# Editing an antibody Fv against a Corynebacterium MarR regulator

A histidine on one of the target's helices sat in the middle of this site, with two of the antibody's tryptophans packed against it. The target was a MarR-family DNA-binding transcriptional regulator from Corynebacterium, and the binder was an Fv. All structures and outcomes here came from computation, not experiment.

Target: MLLKRVRGARITRQLDLTFNESLVLSTIRDNPGITSGDIAEHLQSDKSTISRQLATLHTRGYVDKRKRDGNHRINDLALTSAGARALEQADDTWIRLTEAQLEGWTQREKDDFLALLRKFNAPR

Starting design: VH: QVQLVQSGSELKKPGASVKVSCKASGYTFTDSQMNWVRQAPGQGLEWMGWIITFTGEPTYAQGFTGRFVFSLDTSVSTAYLQISSLKAEDTAVYYCARYVWIGWGDYGDGDLSVVWGQGTTVTVSS VL: DIQMTQSPSTLSASVGDRVTITCRASQSIDNSLAWYQQKPGKAPKLLIYKASSLESGVPSRFSGSGSGTEFTLTISSLQPDDFATYYCQQLNTAPWTFGQGTKLEIK

Co-folded model of the target and the binder:
């Protein structure tokens, strides 16, 4: 619920990408040679959801197959230049909206929030 | 009921410009890229490139990076191809086409649907 | 860029014949290949996608096979409506290049 408010309905009106689509694109960017099955596992999402999101992103022109060099897996994925720019715009918008949510917070409050988030996300 | 309806045939002189339109209906225009394909008389199909319909960012195939400009008017669900400084070799039929993938298959492809415009003949002669 | 080479350029055949058209890619495109039929003055019509999947409404006498770099379109029993030009297109990696075409003529 809190993360959903931070991600915000306002982002969906300003961007071509939903939050989940942005996660798919960033996963591809950060994991060269990733397959659709690996994305589903990485994001802990069901395969049919990832399949629909990839088809949508491909149809929009944001993902393509990785360029062949003889060692590609069949399901290799890459961002197009348009996909990389769409992701950059989404990232910039998330930053702006997060800064707006933090407007009026003291530096101490921001530091404490970051420390608590780091503790919450730490591996066991 | 998805349709792409293109503007009518054009007869032009060398050095002129032409702007071909492709009006989409039956779907949300910004949900898919728009492709342009050229076919010179008696010749095969030649992929010219595409435009991202949400952002307006074009991608051009080699050989189409100069006098050919893709653009959009999303308020009327229309894509445009503009060709400047027309030459005789620009005489061709120009198609718009919409490619849609439905699902993502085992090999990274899902089912494909393709819708074509009816084509626009551009004739460049002295 | 991935080059697509079709053969033959022209094919003469009679109604009822079995015909085969081939398409070769300059590098592997897995199964990311489409086949189109085009009649004079008309836009191309999708027949086959994913190398072997038949588009809805396309007669079952059309079939496609192949993967990697070698692909075939087969018409098992040629009908009068099948005289047209046929194109392959790779959809693996942009630019999405077409083959040169194969004109299928009545003998």
């Amino acid at each position: 619920m809190l993360l959903k408010r931070v991600r915000g309905a306002r982002i969906t009106r300003q961007l071509d990408l939903t939050f989940n689509e942005s996660l798919v694109l960033s996963t591809i960017r950060d994991n060269p040679g990733i397959t659709s099955g690996d994305i589903a596992e990485h994001l802990q999402s069901d395969k049919s959801t990832i399949s629909r999101q990839l088809a949508t992103l491909h149809t929009r022109g944001y993902v393509d197959k990785r360029k062949r060099d003889g060692n590609h897996r069949i399901n290799d994925l890459a961002l197009t230049s348009a996909g990389a720019r769409a992701l950059e715009q989404a990232d910039d918008t998330w930053i702006r909206l997060t800064e707006a949510q933090l407007e009026g917070w003291t530096q101490r409050e921001k530091d404490d929030f970051l420390a608590l988030l780091r503790k919450f996300n730490a591996p066991r | 009921q998805v349709q792409l309806v293109q503007s009518g045939s054009e007869l032009k002189k060398p050095g002129a410009s032409v702007k071909v339109s492709c009006k989409a209906s039956g779907y949300t225009f910004t949900d898919s890229q728009m492709n342009w394909v050229r076919q010179a008389p008696g010749q095969g199909l030649e992929w010219m490139g595409w435009i991202i319909t949400f952002t307006g960012e074009p991608t051009y195939a080699q050989g189409f990076t100069g006098r050919f400009v893709f653009s959009l008017d999303t308020s009327v669900s229309t894509a445009y191809l503009q060709i400047s400084s027309l030459k005789a070799e620009d005489t061709a039929v120009y198609y718009c086409a919409r490619y849609v993938w439905i699902g993502w298959g085992d090999y990274g492809d899902g089912d494909l649907s393709v819708v074509w415009g009816q084509g626009t003949t551009v004739t460049v002669s002295s | 860029d991935i080059q697509m080479t079709q053969s033959p350029s022209t094919l003469s055949a009679s109604v009822g014949d079995r015909v085969t058209i081939t398409c070769r890619a300059s590098q592997s495109i897995d199964n990311s290949l489409a086949w189109y039929q085009q009649k004079p003055g008309k836009a191309p019509k999708l027949l086959i996608y994913k190398a072997s999947s038949l588009e809805s409404g396309v007669p079952s006498r059309f079939s496609g096979s192949g993967s990697g770099t070698e692909f075939t379109l087969t018409i098992s029993s040629l009908q009068p409506d099948d005289f047209a030009t046929y194109y392959c297109q790779q959809l693996n990696t942009a630019p999405w290049t077409f083959g040169q075409g194969t004109k299928l003529e009545i003998k």

Numbering runs sequentially along each chain, without an antibody numbering scheme. Binder residues carry VH or VL, and unlabelled residues are the target's. A script chose the edits, applying each step to the best design so far, called the baseline.

## Step 1: VH Ile52→Leu and VL Thr93→Val

VH Ile52, in CDR-H2, packed against Gly61, Tyr62 and Ala82, while VL Thr93, in CDR-L3, only grazed Asp64, Lys65 and Arg66. Modelled with the target, the variant was seemingly a weaker binder, so the baseline stayed. It had no reliable pose from which to assign blame.

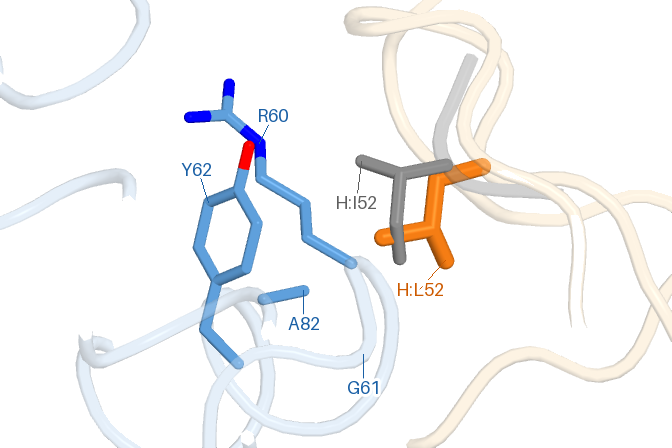
VH Ile52→Leu near Gly61, Tyr62 and Ala82, with the old side chain gray, the new one orange and target residues blue. Each close-up shows one of several predicted models, with close polar atoms joined by dashes; the description keeps to bonds found in a majority of the models.

## Step 2: VH Phe54→Tyr

VH Phe54, also in CDR-H2, rested on Leu15 and Asp16. With tyrosine in place, the binder was predicted to underperform the baseline, and the edit was dropped. The ring kept Asp16 but lost Leu15, and elsewhere VH Asp106 gained a salt bridge to Lys47. The hydroxyl may have cost hydrophobic contact without earning a hydrogen bond.

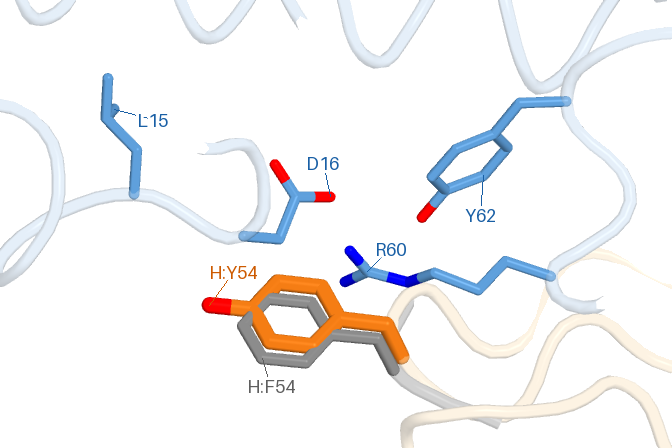
VH Phe54→Tyr beside Leu15, Asp16, Arg60 and Tyr62.

## Step 3: VH Glu57→Gln and VH Trp104→Phe

VH Glu57, in CDR-H2, packed on Ala82 and formed a salt bridge with Arg85. VH Trp104, in CDR-H3, lay against Ser51, Leu54, His58 and Leu77, its backbone bonded to Ser51. These edits yielded predicted binding about equal to the baseline's and were not kept.

The glutamine traded the salt bridge for a hydrogen bond to Ser81. The phenylalanine held on to Ser51, Leu54 and His58, and exchanged Leu77 for Ala55 and Lys65. A smaller aromatic ring could apparently serve here, though the edits may have offset each other.

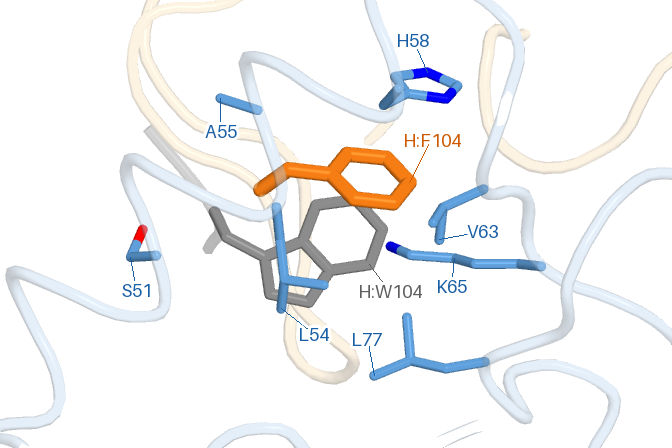
VH Trp104→Phe among Ser51, Leu54, Ala55, His58, Lys65 and Leu77.

## Step 4: VH Glu57→Gln and VL Asn92→Trp

VH Glu57 paired with Arg85, and VL Asn92, in CDR-L3, packed against Lys65. Of the two designs, the baseline was by far the better predicted binder, and it stayed. The variant found no dependable pose. Since the glutamine had been tolerated in step 3, the bulky tryptophan was the likelier culprit, though it was never tested alone.

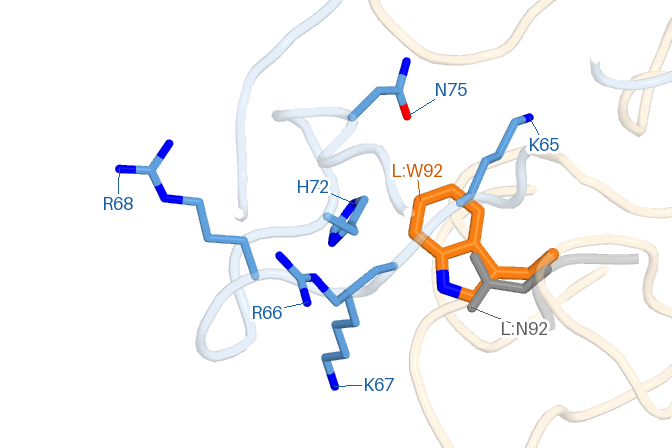
VL Asn92→Trp near Lys65, Arg66, Lys67 and Arg68.

## Step 5: VH Phe54→Val and VH Asp106→Leu

VH Phe54 covered Leu15 and Asp16, and the backbone of VH Asp106, in CDR-H3, hydrogen-bonded to Asn75. The modelled variant looked like a weaker binder and was discarded. Its placement was too uncertain to show whether losing the ring or the acid mattered more.

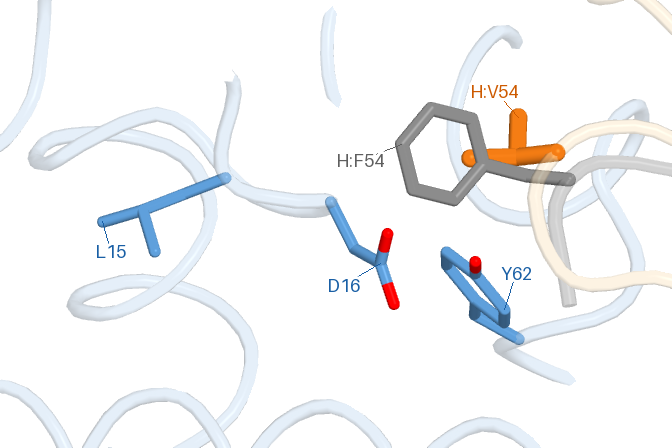
VH Phe54→Val beside Leu15, Asp16 and Tyr62.

## Step 6: VH Phe54→Arg and VH Asp109→Ser

VH Phe54 lay on Leu15 and Asp16, whereas VH Asp109, in CDR-H3, had no lasting target contact. With both edits in place, the binder was predicted to outbind the baseline, and it became the new one.

The arginine formed a salt bridge with Asp16 and packed against Arg60 and Tyr62, despite Arg60's like charge. The serine made no steady contact. VH Asp31 lost its salt bridge to Arg60, and VH Trp101 came off Ala55. Pairing with Asp16, which the uncharged side chains could not do, was a plausible source of the gain, but removing the CDR-H3 acid may also have helped.

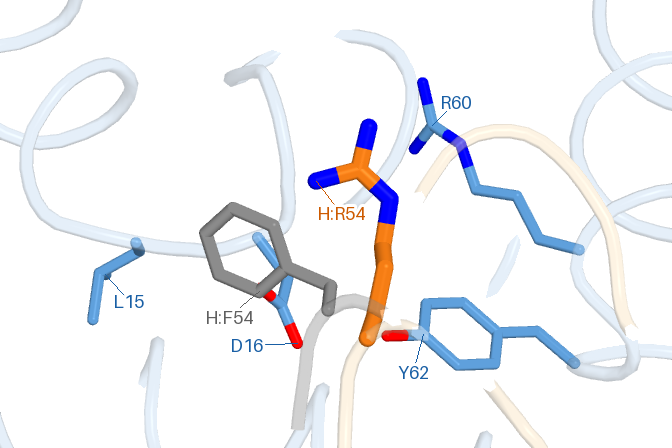
VH Phe54→Arg beside Leu15, Asp16, Arg60 and Tyr62.

## Step 7: VH Ser109→Arg and VL Gln27→Met

VH Ser109 had no steady partner, and VL Gln27, in CDR-L1, brushed Arg68. The edits yielded a looser predicted binder and were dropped. The arginine found no partner either, and the methionine only skimmed Lys67. Backbone hydrogen bonds from VH Trp104 to Ser51 and from VH Tyr107 to Lys65 were lost, suggesting a disturbed CDR-H3.

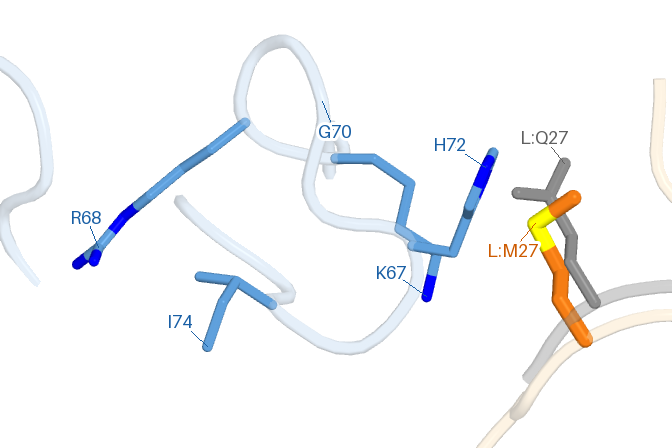
VL Gln27→Met near Lys67, Arg68 and Ile74.

## Step 8: VH Tyr107→Ala

VH Tyr107, in CDR-H3, hydrogen-bonded to Lys65 through its backbone. Neither design was clearly the better predicted binder, so the tyrosine stayed. The alanine made no steady contact, which implied that the ring and that bond contributed little in this baseline.

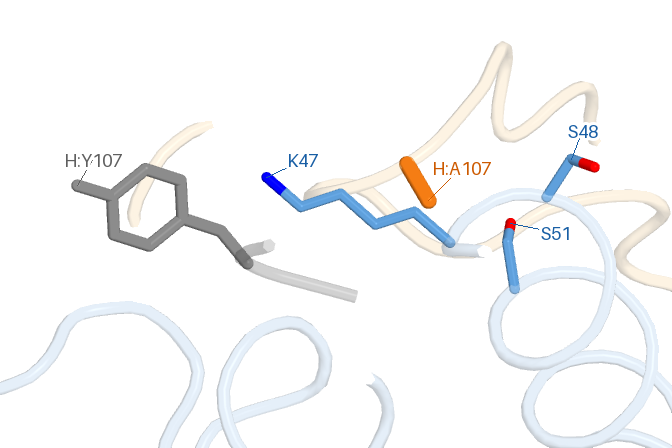
VH Tyr107→Ala with Lys47, Ser48 and Ser51, the old binder laid onto the new pose.

## Step 9: VH Tyr99→Glu and VH Gly103→Ile

Both CDR-H3 residues made only glancing contact, VH Tyr99 with Thr59 and VH Gly103 with Ser51 and Ala55. In the model, the variant seemed a far weaker binder and was rejected. No trustworthy pose emerged. Glycine permits tight turns and close approach to a helix, so isoleucine may not have fitted, or the tyrosine may have supported the loop.

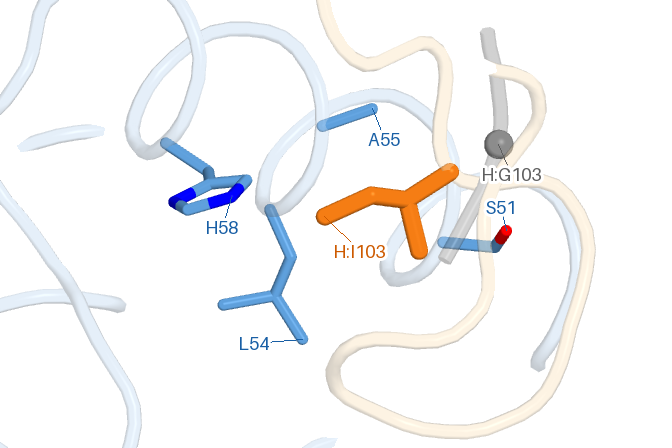
VH Gly103→Ile near Ser51, Leu54, Ala55 and His58, the variant laid onto the earlier design's pose.

## Step 10: VH Glu57→Gln and VL Thr93→Ile

VH Glu57 now hydrogen-bonded to Ser81 and the Ala82 backbone besides pairing with Arg85, and VL Thr93 packed on Lys67. With these edits, the binder was expected to underperform the baseline, which stayed.

The glutamine hydrogen-bonded to Ser81 and Arg85 but lost the salt bridge and the bond to Ala82. The isoleucine packed along Lys65, Arg66 and Lys67, while VL Ala94 lost its backbone bond to Asp64. The extra packing apparently did not repay the polar losses.

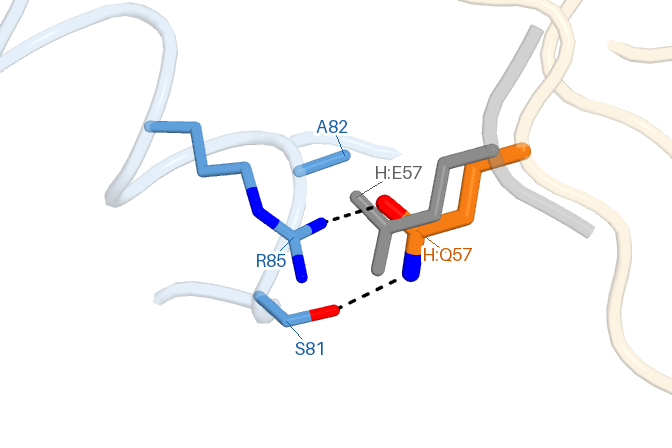
VH Glu57→Gln beside Ser81, Ala82 and Arg85.

## Step 11: VL Trp96→Tyr

VL Trp96, in CDR-L3, made slight contact with His58. This edit yielded a tighter predicted binder and was carried forward.

The tyrosine lightly touched both His58 and Asp64. VH Asp106 gained packing and hydrogen bonds with Ser36, while bonds from VH Trp104 to Ser51, and from VH Tyr107 and VL Asn92 to Lys65, were lost. A smaller ring with a hydroxyl near Asp64 may have fitted better, but these mixed changes did not clearly explain the gain.

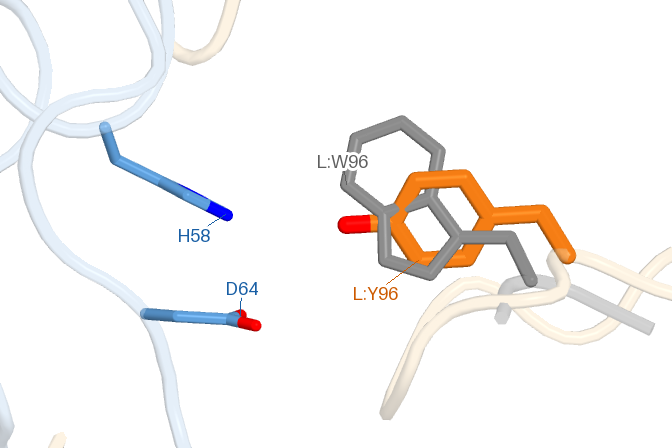
VL Trp96→Tyr beside His58 and Asp64.

## Step 12: VH Asp31→Thr and VH Trp104→Gly

VH Asp31, in CDR-H1, now only grazed Thr59 and Arg60, while VH Trp104 packed against Ser51, Leu54, His58, Lys65 and Leu77. Of the two designs, the baseline was predicted to bind far better, and it stayed.

The threonine remained marginal, the glycine merely brushed Ser51, and the pose shifted. New contacts, including a hydrogen bond from VL Tyr96 to His58, did not compensate. Losing the aromatic anchor, which phenylalanine had preserved, was the likeliest cause.

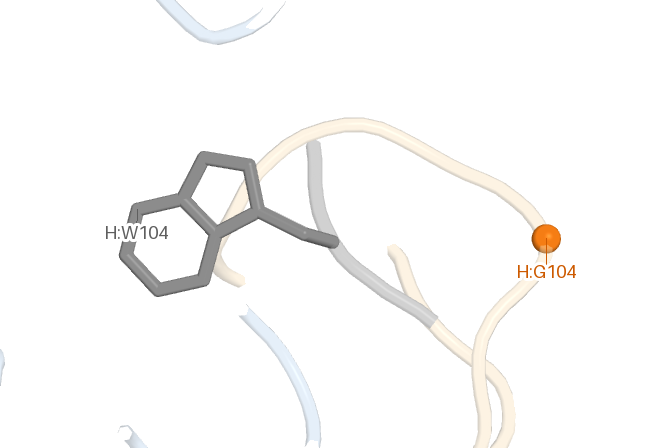
VH Trp104→Gly, the old binder laid onto the new pose, with no target residue close enough to draw.

## Step 13: VH Ile102→Met

VH Ile102, in CDR-H3, skimmed Arg52 and Ala55. The modelled variant was seemingly no different as a binder and was not adopted. The methionine just reached Ala55, so this position probably lay too far toward the rim for the swap to matter.

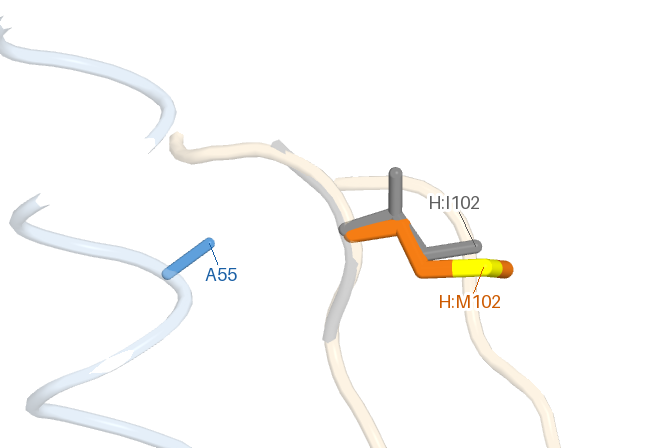
VH Ile102→Met near Ala55.

## Step 14: VH Ile52→Val and VH Ser109→Pro

VH Ile52 now packed only on Gly61, and VH Ser109 brushed Lys65. With both edits in place, the binder was predicted to outbind the baseline, and it took over.

The valine packed against Gly61, Tyr62 and Ala82, and the proline against His58. VH Trp104 regained a backbone bond to Ser51 and added a hydrogen bond to Asn75, while VH Asp106 left Ser36. The shorter side chain may have seated CDR-H2 more closely, and proline may have stiffened CDR-H3, but their contributions could not be separated.

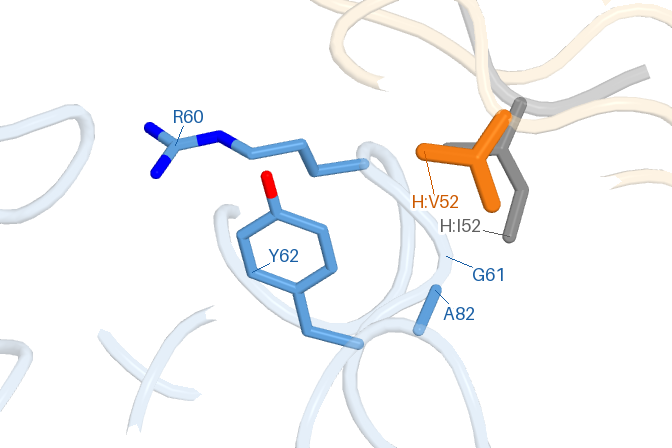
VH Ile52→Val beside Arg60, Gly61, Tyr62 and Ala82.

## Step 15: VH Gly108→Leu and VL Tyr96→Asp

The backbone of VH Gly108, in CDR-H3, bonded to Asn75, and VL Tyr96 now hydrogen-bonded to Asp64. These edits yielded a far looser predicted binder and were discarded.

The leucine only grazed Lys65 and Asn75, and the aspartate had no steady contact. VH Trp104 lost its hold on Asn75 and a backbone bond to Ser51. Leucine may have distorted the loop, and an acid near Asp64 may have been repelled.

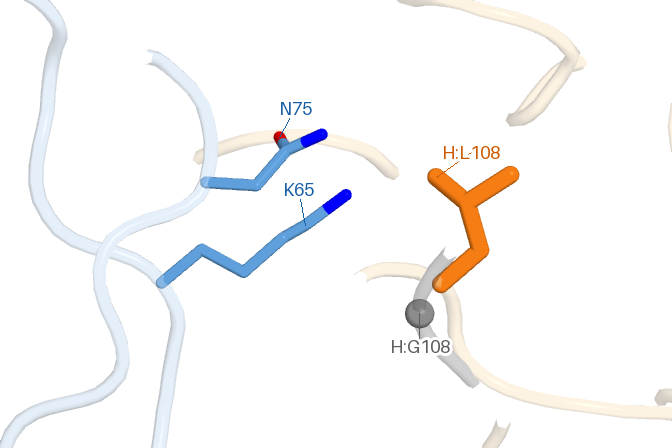
VH Gly108→Leu beside Lys65 and Asn75.

## Step 16: VH Arg54→Tyr and VL Thr93→Phe

VH Arg54 paired with Asp16 and packed on Arg60, and VL Thr93 hydrogen-bonded to the Lys65 backbone. The better predicted binder was the baseline, which was retained.

The tyrosine bonded to the Asp16 backbone and still packed on Arg60, while the phenylalanine lay on Lys65 and Lys67. VH Val52 slid off Gly61 and Tyr62. Giving up the salt bridge, the threonine's hydrogen bond or both probably explained the decline.

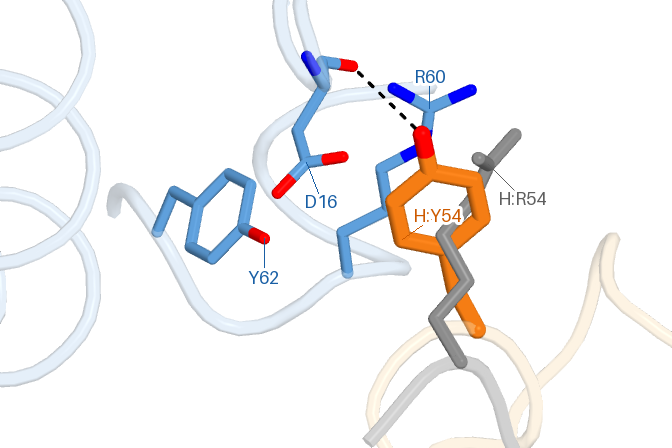
VH Arg54→Tyr with Asp16, Arg60 and Tyr62, the old binder laid onto the new pose.

## What the predictions favor

The best design came from step 14 and differed from the start by VH Ile52→Val, VH Phe54→Arg, VH Asp109→Pro and VL Trp96→Tyr. It was predicted to bind far better than the starting design, with moderate confidence in the modelled interface.

Final design: VH: QVQLVQSGSELKKPGASVKVSCKASGYTFTDSQMNWVRQAPGQGLEWMGWIVTRTGEPTYAQGFTGRFVFSLDTSVSTAYLQISSLKAEDTAVYYCARYVWIGWGDYGPGDLSVVWGQGTTVTVSS VL: DIQMTQSPSTLSASVGDRVTITCRASQSIDNSLAWYQQKPGKAPKLLIYKASSLESGVPSRFSGSGSGTEFTLTISSLQPDDFATYYCQQLNTAPYTFGQGTKLEIK

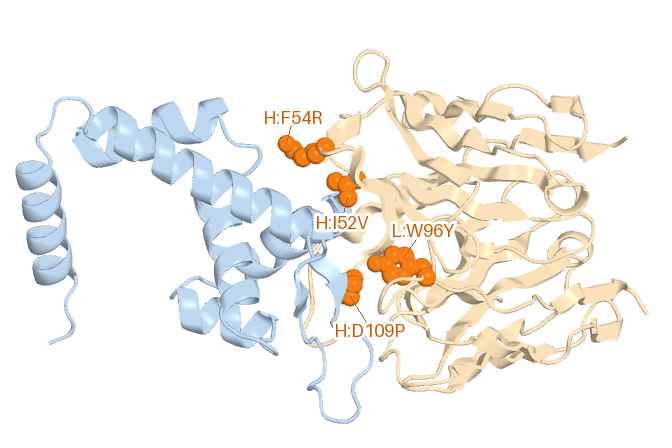
The final complex, with the target pale blue, the binder pale orange and side chains that differ from the start as orange spheres.

The predictions favored an aromatic anchor at VH 104 against Leu54 and His58, with VH Trp101 packed on His58 and Thr59. They favored keeping glycine at VH 103 and VH 108, and proline at VH 109, in a loop that gripped Ser51 and Asn75 largely through its backbone. CDR-H2 did best with compact valine at VH 52, arginine at VH 54 facing Asp16, and glutamate at VH 57 facing Arg85, although glutamine was tolerated there once. Along Asp64 and Lys65, the preferred partners were hydrogen-bonding side chains: VL Asn92, VL Thr93 and VL Tyr96. VH 102 and VH 107 each tolerated the one replacement tried.

The models argued against stripping the ring from VH 104, replacing the CDR-H3 glycines with bulky residues, putting an acid at VL 96, or placing hydrophobic side chains at VL 92 and VL 93. Those warnings rested on paired edits, and only VL Trp96→Tyr improved predicted binding in isolation.